Engineer: The target is ferrous iron transport protein A from Myxococcia, possibly one domain of it: MTVRLVDCRKGDRVRIVRLDAGHGASLQLIHLGLDVGHTVEVLQRSPLHGPVLVSHDGTEVAIGHGLAEKILVEKE

The starting binder is a nanobody: EVQLVESGGGLVQAGGSLRLSCVASGIDVSKYLMAWYRQPPGNERDWVATIYRSTILYADSVKGRFTVSRDNAKNTLYLQMNSLEPEDTATYYCWDGKSDIWGQGTLVTVSS

How does it sit?

Analyst: Numbering each chain sequentially, binder framework residues Y37, R45, D46, W47 and W102 meet the target's P47–P51 stretch. In CDR2, Y52 and R53 engage target E60, while T50 and L57 rest on target P51. L33 in CDR1 and W95 and G97 in CDR3 contact target Q44, S46 and P47. All structures and outcomes here come from computation, not experiment.

Engineer: Is L57V+W95A bad news for binding?

Analyst: Yes, predicted binding falls. Both smaller side chains only graze the target, giving up leucine's packing on target P51 and A62 and tryptophan's on S46 and P47. Either loss could be responsible.

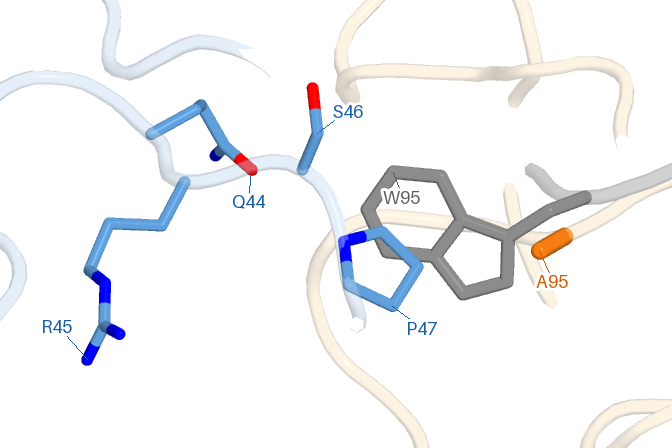
W95A beside target Q44, R45, S46 and P47, with the old side chain gray, the new orange and target residues blue. These views use one predicted model apiece and draw its polar contacts as dashes; the text goes by what most predictions agree on, which may be fewer bonds.

Engineer: L57H+G97S: good idea or bad?

Analyst: Bad; modelled binding drops. Histidine keeps target P51 but loses A62, while serine retains the backbone hydrogen bond to target Q44 and adds packing. Binder D46 and W47 lose hydrogen bonds too. The mutations' effects can't be separated.

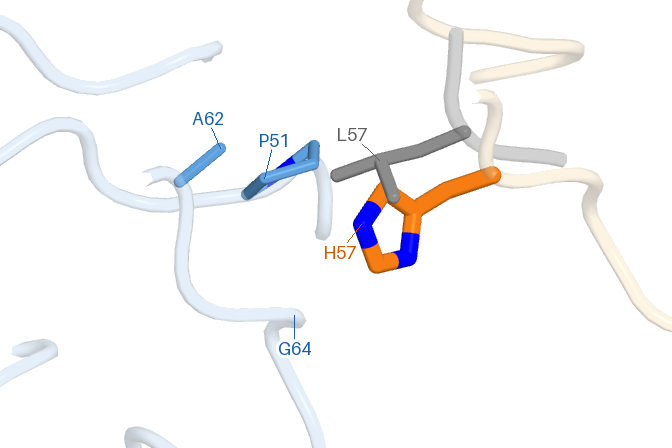
L57H beside target P51, A62 and G64.

Engineer: True or false: G97K weakens binding.

Analyst: True, it is predicted to be far weaker. Glycine's backbone bonded to target Q44, but this mutant has no reliable placement. Perhaps a long, charged side chain doesn't fit there.

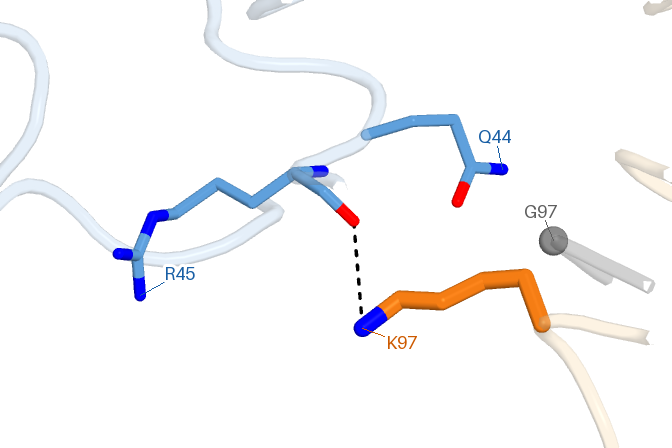
G97K beside target Q44 and R45.

Engineer: With R53K+L57Y, is binding tightened or loosened?

Analyst: Loosened, in the prediction. Lysine preserves the salt bridge to target E60, and tyrosine still covers P51 and A62, so those contacts don't explain it. Elsewhere, binder D46 and W47 lose hydrogen bonds, though T50 gains one.

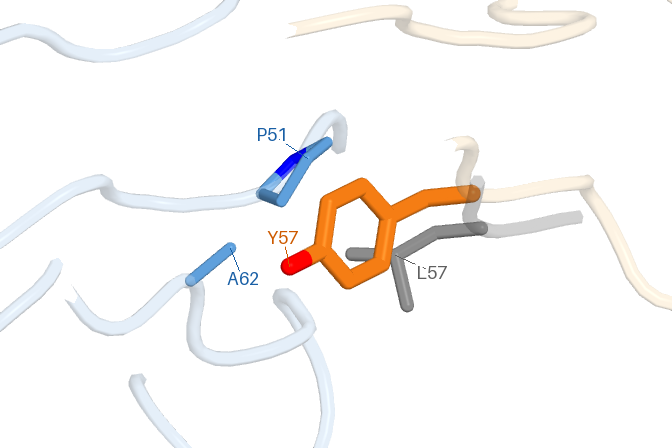
L57Y beside target P51 and A62.

Engineer: Is W95T bad news?

Analyst: Yes, expected affinity falls. Tryptophan lay against target S46 and P47, whereas threonine makes no lasting contact. The broad ring probably supplies reach and a good surface for proline to stack on.

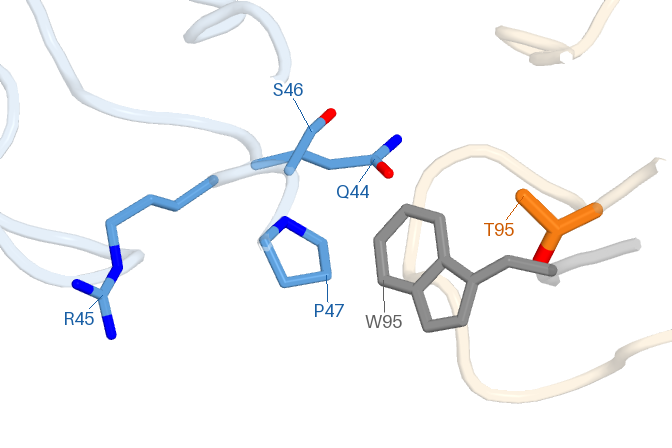
W95T beside target Q44, R45, S46 and P47.

Engineer: L33M: good idea or bad?

Analyst: Neither; computed binding holds about steady. The side chain trades target Q44 for L53, plausibly an even exchange. The working design remains the original.

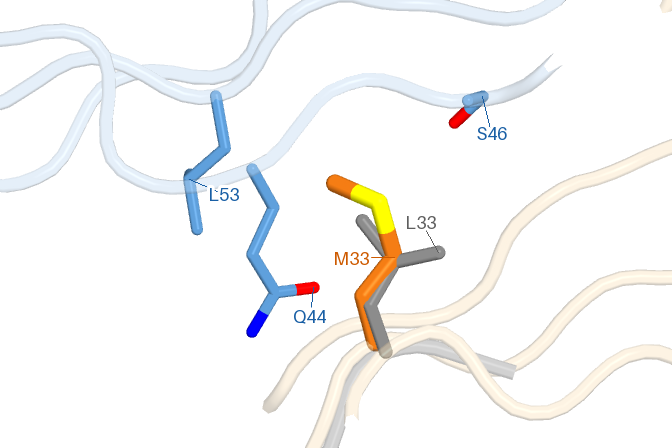
L33M beside target Q44, S46 and L53.

Engineer: True or false: D100E makes a weaker binder.

Analyst: False, it is predicted to be stronger and becomes the working design. In CDR3, aspartate had no stable contact, and the longer glutamate just brushes target Q44. Reach may help, though so faint a contact explains little.

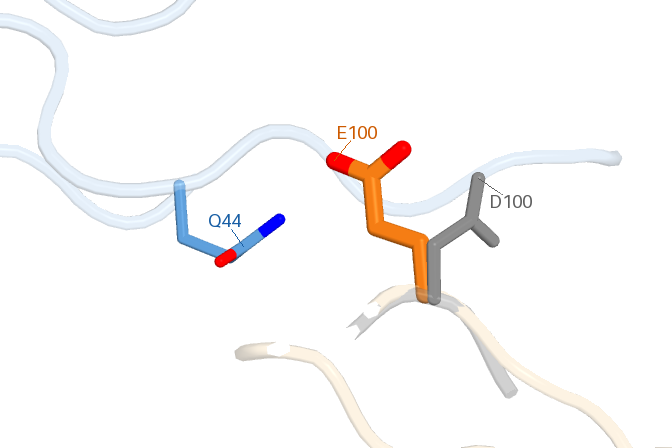
D100E beside target Q44.

Engineer: Does K98H tighten or loosen binding?

Analyst: Seemingly neither, as modelled. Both side chains at this CDR3 position only skim target Q44, so little appears to be at stake. K98 stays.

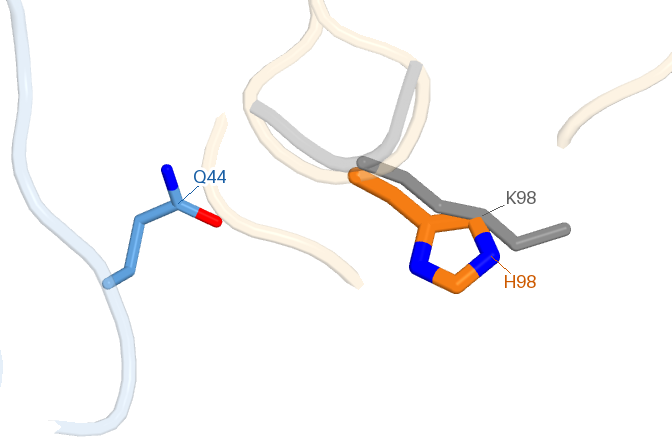
K98H beside target Q44.

Engineer: Is G97P bad news?

Analyst: Yes, predicted binding weakens. Proline packs against target Q44, but the backbone hydrogen bond disappears. With its rigid ring and no amide hydrogen, it may not suit a spot where small, flexible glycine fits.

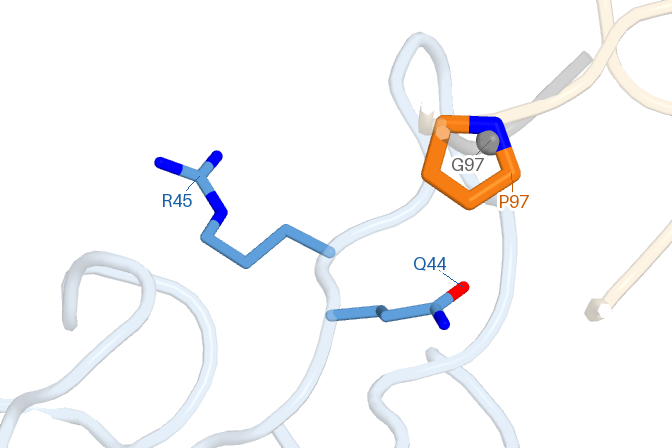
G97P beside target Q44 and R45.

Engineer: L57S: good idea or bad?

Analyst: Bad; expected binding drops. Small, polar serine hardly reaches target P51 and A62, a nonpolar patch that leucine covered and that probably needs hydrophobic bulk. Binder Y52, W95 and W102 also lose contacts.

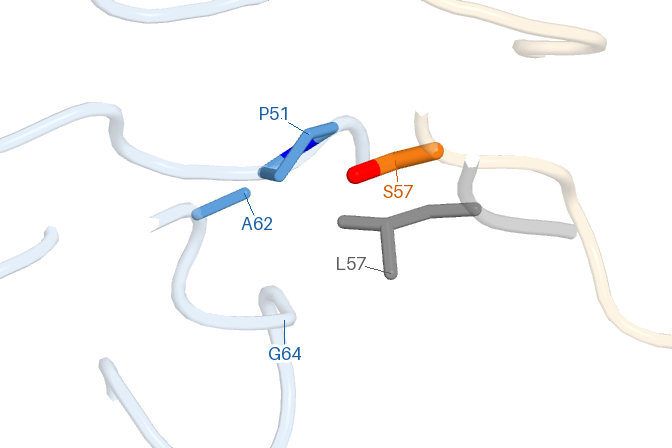
L57S beside target P51, A62 and G64.

Engineer: True or false: Y32H+L57F weakens binding.

Analyst: False, modelled binding strengthens, and both join the working design. In CDR1, histidine hydrogen-bonds to target Q44, where tyrosine had no consistent contact. Phenylalanine extends leucine's coverage of target P51 and A62 to I63 and G64. Binder L33 and Y37 gain hydrogen bonds, while D46 and W47 lose theirs. Neither mutation can take sole credit.

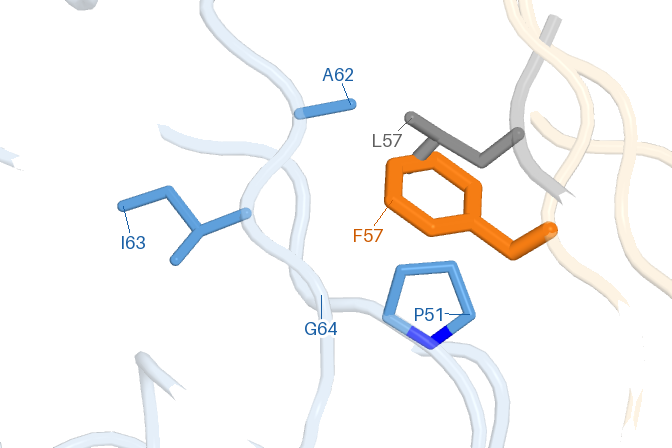
L57F beside target P51, A62, I63 and G64.

Engineer: With L33R+F57M, is binding tightened or loosened?

Analyst: Greatly loosened, by prediction, with no dependable binding arrangement. L33 was packed against target Q44, R45 and L53, and F57 against its own patch. A positive charge near target R45 could hurt, as could losing the ring.

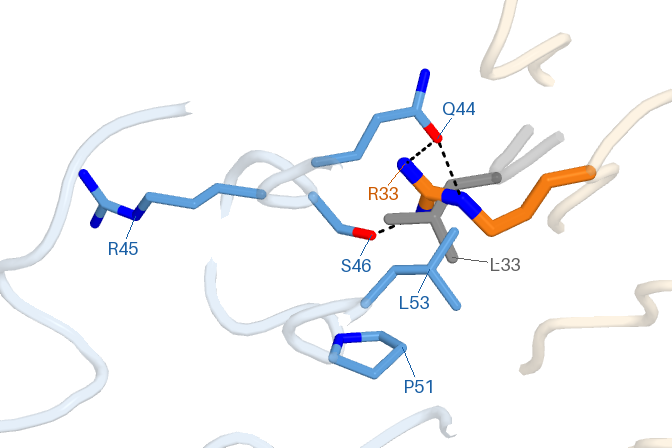
L33R beside target Q44, R45, S46, P51 and L53.

Engineer: Is L33I+G97D bad news?

Analyst: Yes, predicted binding falls sharply. Aspartate gains a salt bridge to target K10 and a hydrogen bond to Q44, residues glycine was only grazing. But isoleucine keeps only its Q44 packing, the binder shifts, and its Y37 and T50 lose hydrogen bonds to target S46. The new bonds apparently can't compensate, whichever mutation causes the shift.

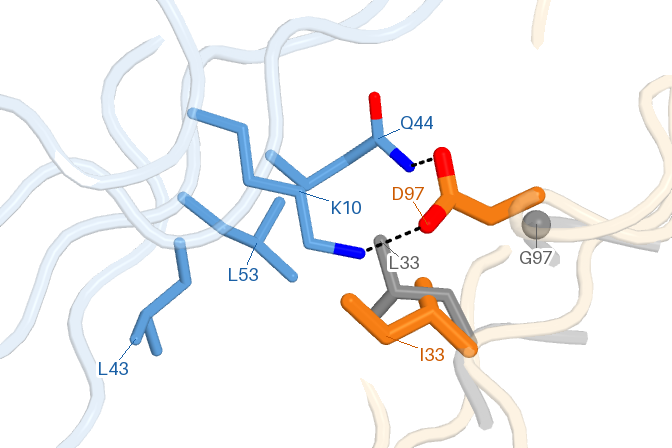
L33I+G97D beside target K10, L43, Q44 and L53, with the old binder laid onto the new pose.

Engineer: Y52R: good idea or bad?

Analyst: Bad; computed binding drops. Arginine turns tyrosine's hydrogen bond with target E60 into a salt bridge, keeps L53 and reaches L43. Yet the binder moves, and its L33 and Y37 lose hydrogen bonds. Charge pairing seems to come at the expense of overall fit.

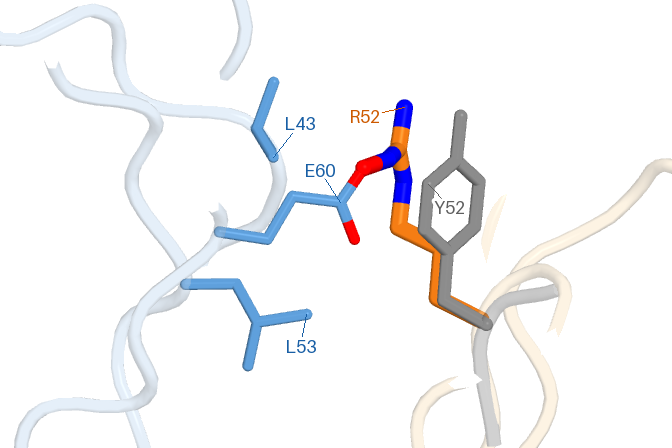
Y52R beside target L43, L53 and E60, with the old binder laid onto the new pose.

Engineer: True or false: E100D weakens binding.

Analyst: True, in the prediction. Glutamate by now lightly touches target K10, and the shorter aspartate loses that. The backbone bonds from binder K98 to target K10 and binder L33 to target Q44 also go. With charge unchanged, length again seems to matter.

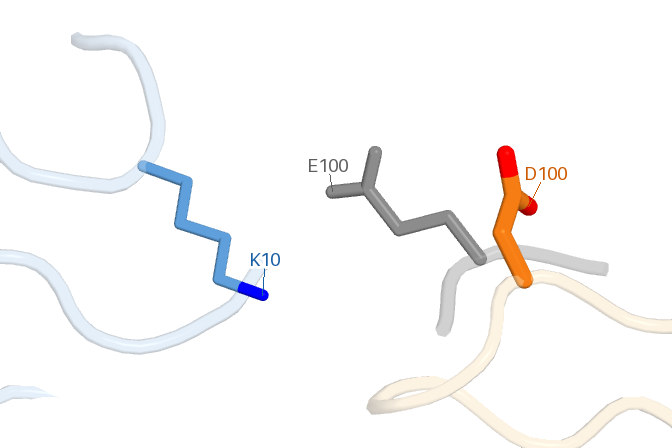
E100D beside target K10.

Engineer: Does Y52M tighten or loosen binding?

Analyst: It loosens modelled binding considerably. Methionine still packs on target L53 and E60 but loses the E60 hydrogen bond, and binder L33 and Y37 lose theirs. A flexible chain may brace the interface less well than a ring.

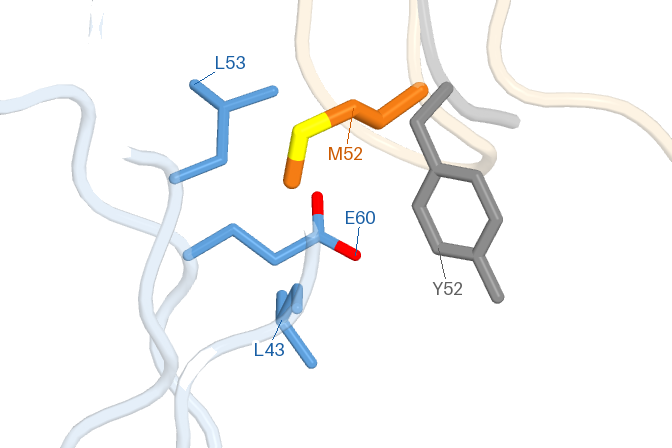
Y52M beside target L43, L53 and E60, with the old binder laid onto the new pose.

Engineer: Is Y52F bad news?

Analyst: No, it's good news: predicted binding improves, and the working design takes it. Phenylalanine gives up the hydrogen bond to target E60 but keeps the L53 and E60 packing and adds A62. Set against arginine and methionine, this suggests the ring matters and the hydroxyl is dispensable.

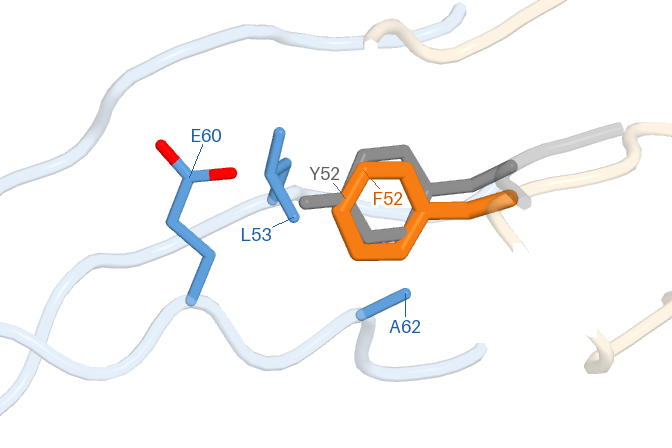
Y52F beside target L53, E60 and A62.

Engineer: Which design is best overall?

Analyst: Y32H+Y52F+L57F+D100E, with a confidently modelled interface and predicted binding far above the start: EVQLVESGGGLVQAGGSLRLSCVASGIDVSKHLMAWYRQPPGNERDWVATIFRSTIFYADSVKGRFTVSRDNAKNTLYLQMNSLEPEDTATYYCWDGKSEIWGQGTLVTVSS

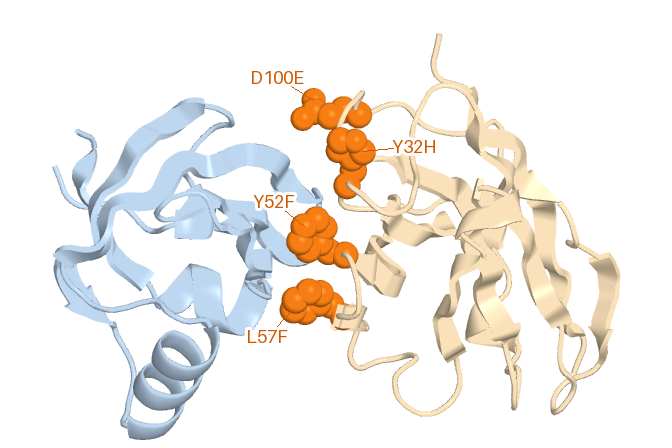
The final complex, with the target pale blue, the binder pale orange and side chains that differ from the start as orange spheres.

Engineer: So what does this target want?

Analyst: The predictions favor aromatic packing: binder F52 against target L53, E60 and A62, F57 over P51 and A62–G64, and W95 against R45–P47. Binder Y37, W47 and W102 cover the target's P47–P51 stretch.

Polar contacts accompany that packing: binder H32 and the L33 backbone to target Q44, binder Y37 and T50 to target S46, and binder R53 to target E60. The evidence for H32 and F57 comes only as a pair.

On the binder, the predictions also favor glutamate over aspartate at 100, glycine at 97 and leucine at 33, where methionine was tolerated. They argue against shrinking 57 or 95, removing the ring at 52, and adding salt bridges at the cost of how the whole binder sits.